Interviewer: How does a nanobody grip a site that mixes exposed backbone, charged side chains and greasy patches? Burying a polar group costs it its water, so the binder has to offer something in return. The target is a methyltransferase type 11 domain-containing protein from Legionellaceae.

Its sequence is: MLIERQIRQYRALNKWFHSPLGHFTAHEFLVNLDSTMEYSYGEILLQLGNCGDNPWLKKLNYMHKWIASPFYLANKKSQIECALNQLPLERNSIDCIIAPLTLEPFGSSLSLIDEIDRLLSPMGFVILLGINPWSLWGGAMKMGLLHCYDDTKVNMRTPFNLNRIFLQRGYRQYSLSSFCYIPPVSNPTLIKKLTFLDEIGKMLWPFPSGFYCYIAQKYQLIEPSLQIKLMSKPIKNYEAPLQPI

The starting nanobody is: QVQLVETGGGLVQPGGSLRLSCTASGFTFSYFSMNWVRQAPGKGLEWLSLINGEGDTASYADSVKGRFTISRDNAKNTLYLQMNSLQPDDTAVYFCARSTAIILGNREAYFDHWGQGTQVTVSS

Predicted complex (target, then binder):
Amino acid sequence: MLIERQIRQYRALNKWFHSPLGHFTAHEFLVNLDSTMEYSYGEILLQLGNCGDNPWLKKLNYMHKWIASPFYLANKKSQIECALNQLPLERNSIDCIIAPLTLEPFGSSLSLIDEIDRLLSPMGFVILLGINPWSLWGGAMKMGLLHCYDDTKVNMRTPFNLNRIFLQRGYRQYSLSSFCYIPPVSNPTLIKKLTFLDEIGKMLWPFPSGFYCYIAQKYQLIEPSLQIKLMSKPIKNYEAPLQPI
Amino acid sequence: QVQLVETGGGLVQPGGSLRLSCTASGFTFSYFSMNWVRQAPGKGLEWLSLINGEGDTASYADSVKGRFTISRDNAKNTLYLQMNSLQPDDTAVYFCARSTAIILGNREAYFDHWGQGTQVTVSS
Repeated sequence: MLIERQIRQYRALNKWFHSPLGHFTAHEFLVNLDSTMEYSYGEILLQLGNCGDNPWLKKLNYMHKWIASPFYLANKKSQIECALNQLPLERNSIDCIIAPLTLEPFGSSLSLIDEIDRLLSPMGFVILLGINPWSLWGGAMKMGLLHCYDDTKVNMRTPFNLNRIFLQRGYRQYSLSSFCYIPPVSNPTLIKKLTFLDEIGKMLWPFPSGFYCYIAQKYQLIEPSLQIKLMSKPIKNYEAPLQPI
Repeated sequence: QVQLVETGGGLVQPGGSLRLSCTASGFTFSYFSMNWVRQAPGKGLEWLSLINGEGDTASYADSVKGRFTISRDNAKNTLYLQMNSLQPDDTAVYFCARSTAIILGNREAYFDHWGQGTQVTVSS
């Protein structure tokens, strides 16, 4: 995936999270995470893509929280500006990777998932927010009504297909949850009127939920006597050479 | 074909000022963060400054903060470096560069395209 396409699509995603529908989606994702669960604790967390204010990060109790983005982020000190599928990080160095709606731009390409697998430490967690392709949200996305990815076609994966991809890489499903049964409307007043449907629980919708949260653990059977590798390197002062790639 | 061409170098007295320019072609300039990097005689490369694609956010190395100002004009596909209060240890070849990766918290940067560089000499 060309870097210029990543810049365009992930900038659009970031902007979308500031819309009324994006705020609703972010809140639903925040509520779906549980700060007491095993996946909520560790040393190094990496988020793939910036998603507005990233409100769910406060539920994740990691000592170091980094955001990777193909474009520069204002007011983010712990950021990596890079193509998301070619990160300059050591293998097995990240304890949790979170990808909130950030897999969809890569379509059928597995390059981002393979990068996640390279970076994730043994027994580390991956947290994925995805759009259900068979939902009203999936339909609206295919028709270009949501504008999440700069009207570029994306490939939405079912949670079954996503789980198969990670199972083939030795992961174990930790959890799968579904949420957001309201239709994808842009009117803030209408969003508020429809939120009671989510609070009532699983209403009799003719369509499935709009989003899912898939959490998997990188399973490793090998004895845990391995040395811990830290992601952070000391910043070399600017008396030392930069490394061209 | 990505091309970056630096201009504006020269000889200047200590305490003086100089403005460098970098003309970009072959890519969508406004999408990319752009950087200034220098190489002093007999030393390695030193990262100096970054500006985001929109031109509203900039970052500086501690060695040049307060003296150097990075800016860009996306209509002209041009990157600028205003250098003030120049000292002899600022003598170097100055490059504009497009980054493939920047790790801001670690102050690490990796570059895929460079200009030919422009010489700046500060001599008393």

Designer: Every structure and outcome here comes from computation, and none from measurement. Numbering runs sequentially along each chain, without an antibody scheme. Each variant is compared with the parent, the best design so far.

Interviewer: Take A109V, in the binder's CDR3, where Ala109 has no consistent contact with the target. If this variant were built, would it bind better than the parent?

Designer: Probably not; it is predicted to fall short. It has no reliable docked position, so contacts cannot explain the loss. Alanine stays.

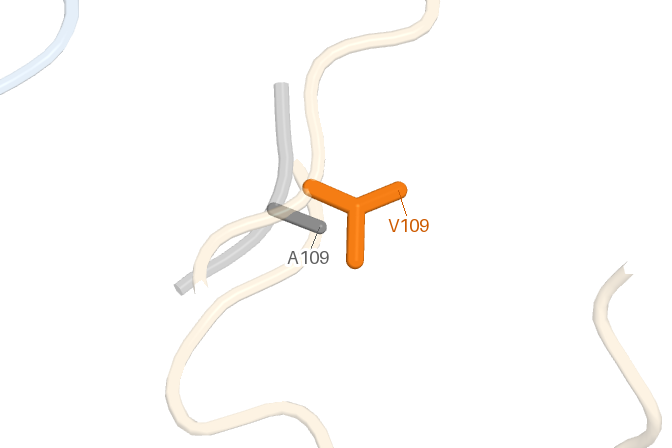
A109V, with the old side chain in gray and the new in orange; target residues, otherwise blue, are too distant to appear. Throughout, dashed lines are the polar contacts of just the one model drawn; the text follows the consensus of the predictions, so the two can differ.

Interviewer: In CDR1, Tyr31 lies against Glu4 and Ile7 on a target helix. What's the binding verdict on Y31D?

Designer: Unfavorable: weaker predicted binding, with the placement uncertain. Aspartate likely gives up the ring's packing while bringing a negative charge near the target's Glu4.

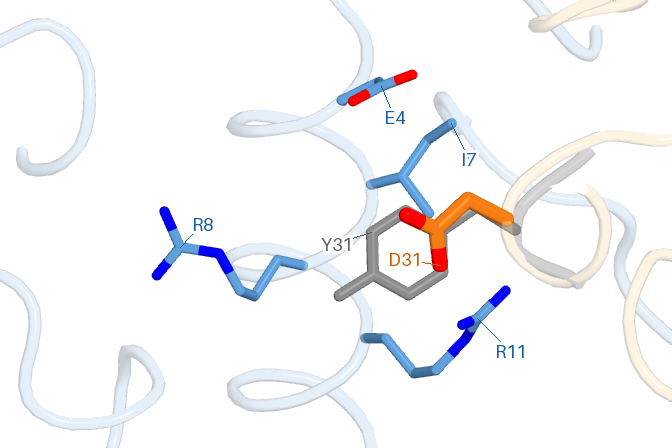
Y31D laid onto the parent's pose, with target Glu4, Ile7, Arg8 and Arg11.

Interviewer: Asn52, in CDR2, rests against the target's Tyr72. Does N52W leave affinity intact?

Designer: No, predicted affinity drops, and no dependable binding mode emerges. Aromatic rings can stack, but tryptophan may be too large for this space.

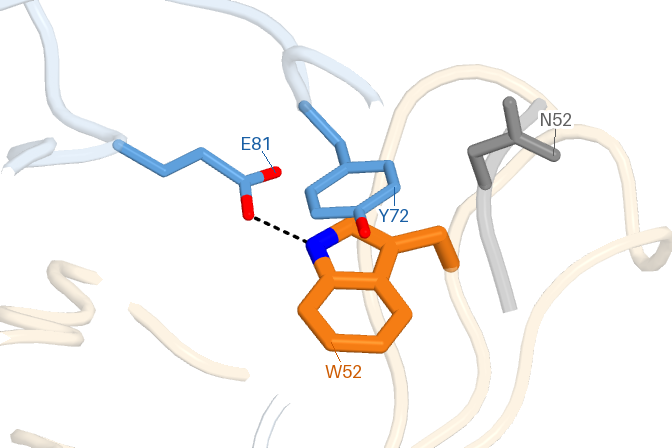
N52W, with target Tyr72 and Glu81.

Interviewer: Also in CDR2, Glu54 just grazes the target's Arg11. Tighter or looser binding after E54Y?

Designer: Looser, by prediction. The geometry is unresolved, but the substitution may remove a useful attraction between opposite charges, which can act without close contact.

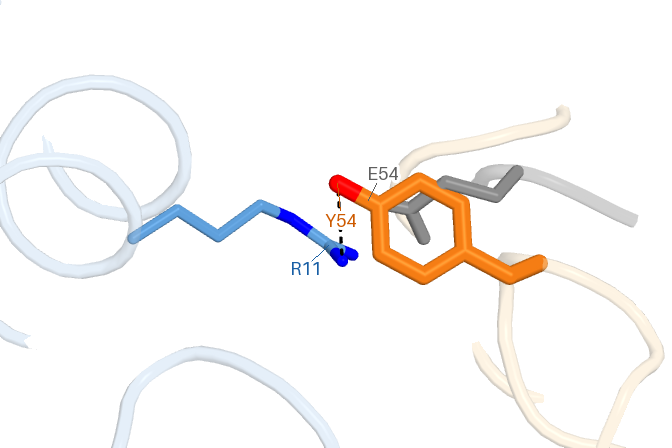
E54Y, with target Arg11.

Interviewer: Ser33, in CDR1, hydrogen-bonds to the target's Glu81. Would an S33I variant beat the parent?

Designer: Probably not; it is expected to bind less well, and it cannot be placed with confidence. Isoleucine has no hydroxyl, so it plausibly crowds the carboxylate while depriving it of a partner.

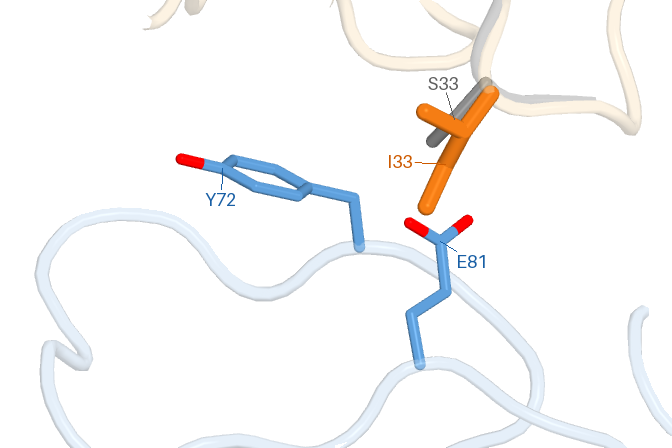
S33I laid onto the parent's pose, with target Tyr72 and Glu81.

Interviewer: Back to the binder's Ala109, with no lasting target contact. What's the verdict on A109L?

Designer: Unfavorable: computed binding weakens, with no trustworthy arrangement to inspect. Since valine also loses, the loop may have little room for a larger hydrophobic side chain here.

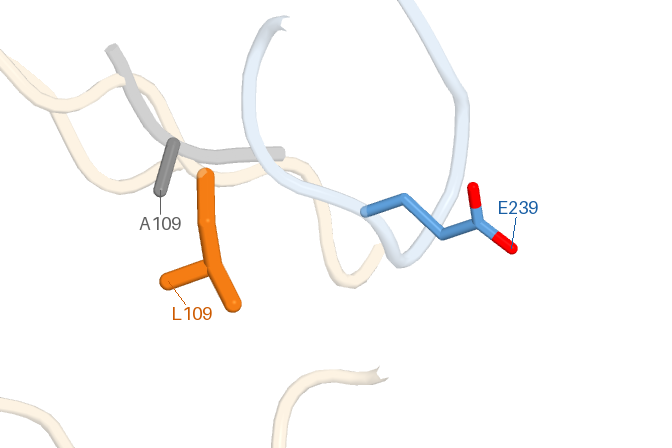
A109L, with target Glu239.

Interviewer: Thr100, in CDR3, only brushes the target's Glu81, Cys82 and Ala83. Does affinity survive T100F?

Designer: Yes, predicted affinity is about the same, so the parent stands. The ring merely skims target Glu81, Cys82 and Gln86. Binder Ile103 and Tyr110 gain packing against target Ile235, while Ile103 loses target Pro88. These changes may cancel out.

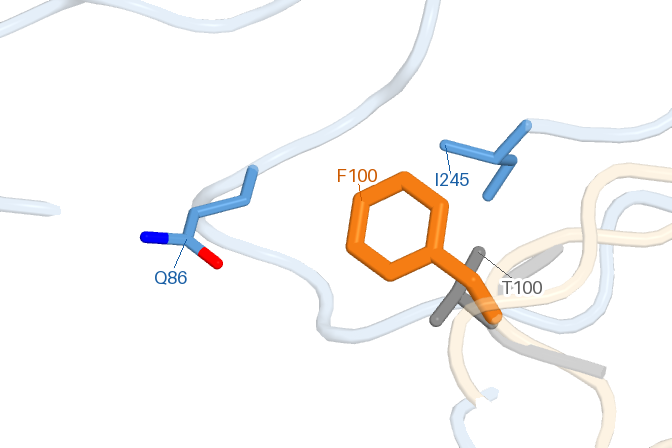
T100F, with target Gln86 and Ile245.

Interviewer: S33V replaces the binder serine that bonds to target Glu81 with something smaller than isoleucine. Tighter or looser?

Designer: Looser in the prediction, again without a credible docking. Both branched, nonpolar replacements lose, which suggests that serine's hydroxyl, its small size, or both matter.

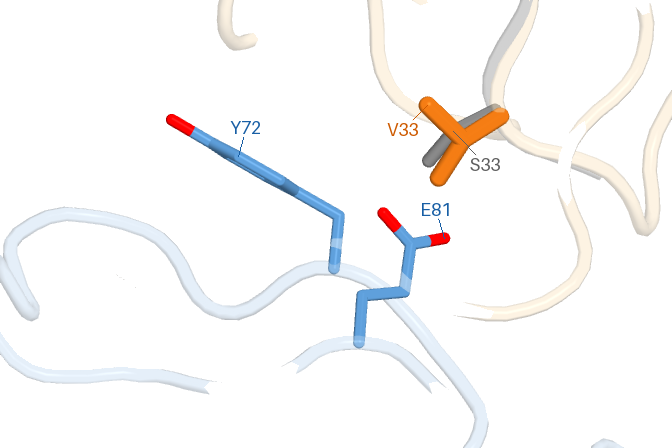
S33V laid onto the parent's pose, with target Tyr72 and Glu81.

Interviewer: In CDR3, Ala101 nestles against the target's Cys82 and Pro88. If A101F were built, would it outdo the parent?

Designer: Probably not; modelled binding falls short, and the complex is poorly defined. A methyl group may already fill the space, so a ring could push the loop away. The starting design remains the parent.

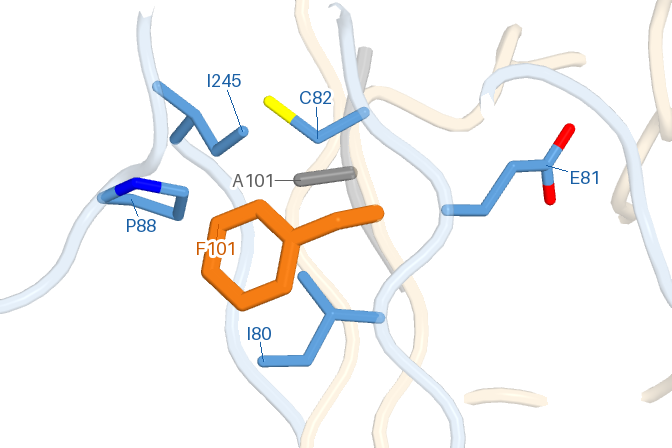
A101F, with target Ile80, Glu81, Cys82, Pro88 and Ile245.

Interviewer: Leu104, in CDR3, sits against the target's Tyr72 and Gln79, and its backbone hydrogen-bonds to that of Gln79. What's the verdict on L104Y?

Designer: Favorable: stronger predicted binding, and this variant becomes the parent. Tyr104 keeps those contacts and adds a hydrogen bond to target Glu81. The nanobody shifts, so binder Phe32 loses target Ile7 and binder Leu50 loses target Tyr72. The likely advantage is that tyrosine suits a mixed surface, its ring supplying packing while its hydroxyl reaches a carboxylate.

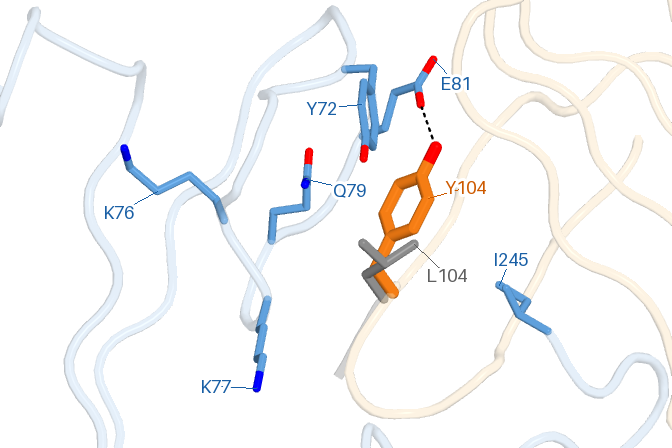
L104Y, with target residues including Tyr72, Gln79 and Glu81.

Interviewer: Further along CDR3, Glu108 makes only glancing contact with the target's Lys236, Asn237 and Tyr238. Does E108F leave affinity unchanged?

Designer: No, predicted affinity actually increases. Phe108 lies against target Asn237 and Glu239, the binder repositions, and its Tyr110 gains a hydrogen bond to Asn237. The ring probably gives this target loop a broad surface to settle on, and removing a negative charge near Glu239 may also help. The parent now carries L104Y and E108F.

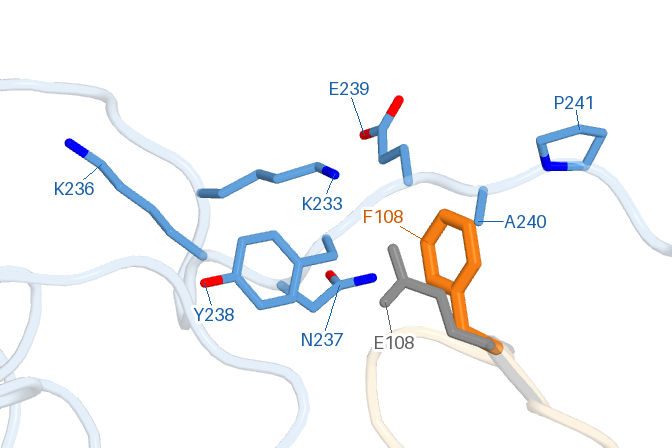
E108F, with target residues including Lys236, Asn237, Tyr238 and Glu239.

Interviewer: The binder's Thr100 is still at the fringe of target Glu81, Cys82 and Ala83. Tighter or looser after T100A?

Designer: Tighter, as computed, so the substitution is kept. Alanine touches the same residues just as lightly, and the binder's framework Trp114 loses its packing against target Pro244. The contacts don't explain the gain. Perhaps a smaller, unbranched residue lets the loop settle more easily.

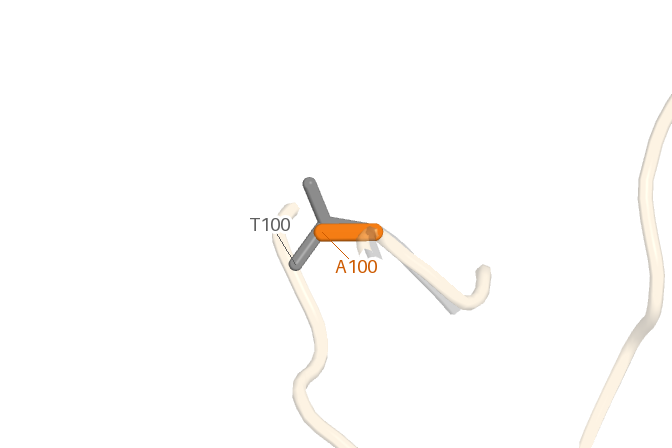
T100A, with no target residue near enough to draw.

Interviewer: Y104L restores leucine in this newer parent, where binder Tyr104 meets target Tyr72 and Gln79 and hydrogen-bonds to Glu81. Would that variant bind better?

Designer: Probably not; it is predicted to fall far short. Leucine retains the packing and the backbone bond to Gln79, but lacks the bond to Glu81. The binder also moves, and its Tyr31 loses target Arg8. Tyrosine thus wins in both backgrounds, which supports a role for its hydroxyl, although ring shape could contribute too.

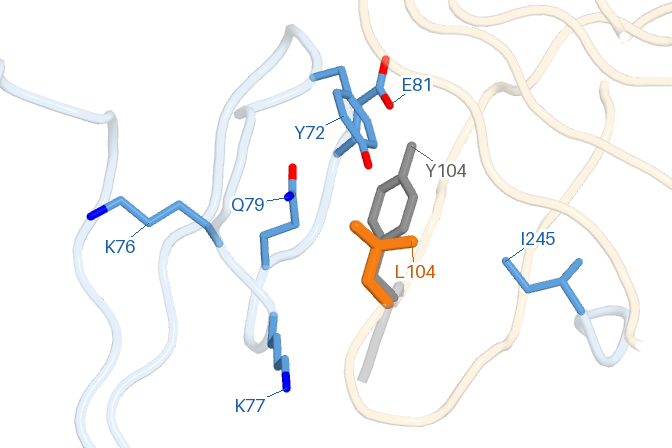
Y104L, with target residues including Tyr72, Gln79 and Glu81.

Interviewer: Ile102, in CDR3, leans on the target's Glu81, and their backbones share a hydrogen bond. What's the verdict on I102K?

Designer: Unfavorable: much weaker predicted binding, with no convincing placement. Lysine beside glutamate might suggest a salt bridge, but isoleucine favors an extended backbone and offers a compact packing surface. A flexible, charged side chain may undermine both.

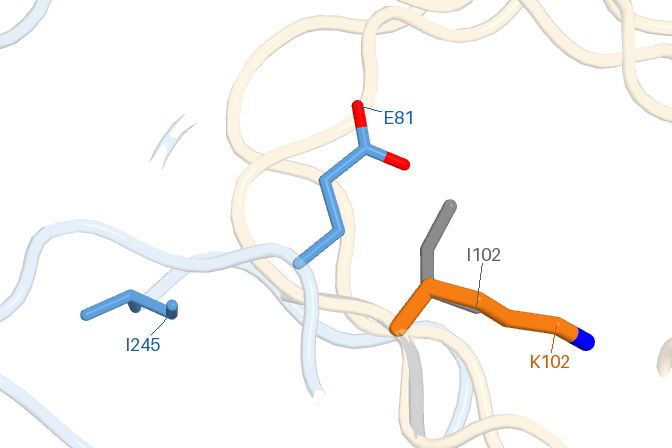
I102K, with target Glu81 and Ile245.

Interviewer: In CDR1, Phe32 presses against the target's Ile3 and Glu4. Does F32M leave affinity intact?

Designer: No, modelled affinity drops sharply. Methionine keeps Ile3 but loses Glu4. New packing elsewhere, of binder Leu45 against target Gln243 and Pro244 and of binder Tyr110 against target Pro241, does not make up for it. A flat, rigid ring probably covers this helix better than a flexible chain.

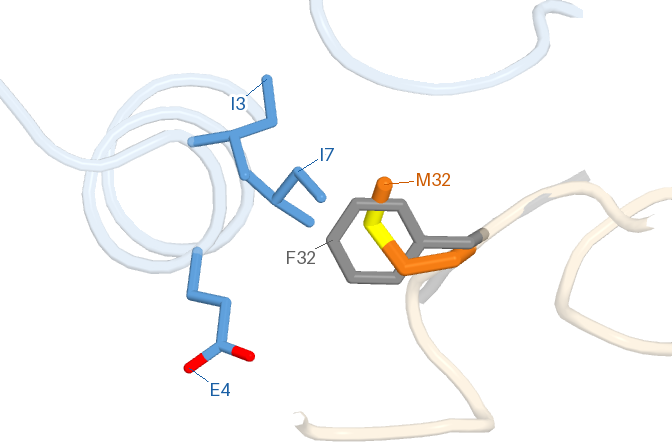
F32M, with target Ile3, Glu4 and Ile7.

Interviewer: Which design comes out best overall?

Designer: The one carrying T100A, L104Y and E108F. Its predicted binding is far better than the starting design's, though confidence in the modelled interface is moderate.

Its sequence is: QVQLVETGGGLVQPGGSLRLSCTASGFTFSYFSMNWVRQAPGKGLEWLSLINGEGDTASYADSVKGRFTISRDNAKNTLYLQMNSLQPDDTAVYFCARSAAIIYGNRFAYFDHWGQGTQVTVSS

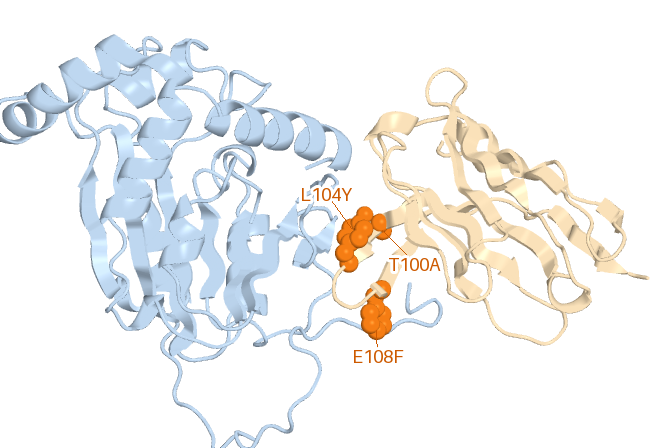
The final complex, with the target in pale blue, the binder in pale orange, and the side chains changed by T100A, L104Y and E108F as orange spheres.

Interviewer: So what does this target want from a binder?

Designer: The predictions favor a CDR3 that pairs backbone to backbone with it: binder Ile102, Tyr104 and Gly105 bond to target Glu81, Gln79 and Lys77, respectively. Binder Ile103 adds hydrophobic packing against target Trp66, Ile80 and Pro88, though no substitution tests it. Around target Glu81, the preferred partners are hydroxyls, from a small serine at binder position 33 and a tyrosine at 104.

On the flanks, they favor aromatic rings: binder Tyr31 and Phe32 against the target's N-terminal helix, and binder Phe108 against the loop around target Asn237, where the binder's unvaried Tyr110 also hydrogen-bonds. Alanine is the preferred residue among those tried at binder positions 100, 101 and 109.

Within the binder, the predictions argue against extra bulk at 52, 101 or 109, branched nonpolar residues at 33, aspartate at 31, lysine at 102, and trading Glu54 for tyrosine. They also weigh heavily against giving up the rings at 32 and 104 for methionine and leucine.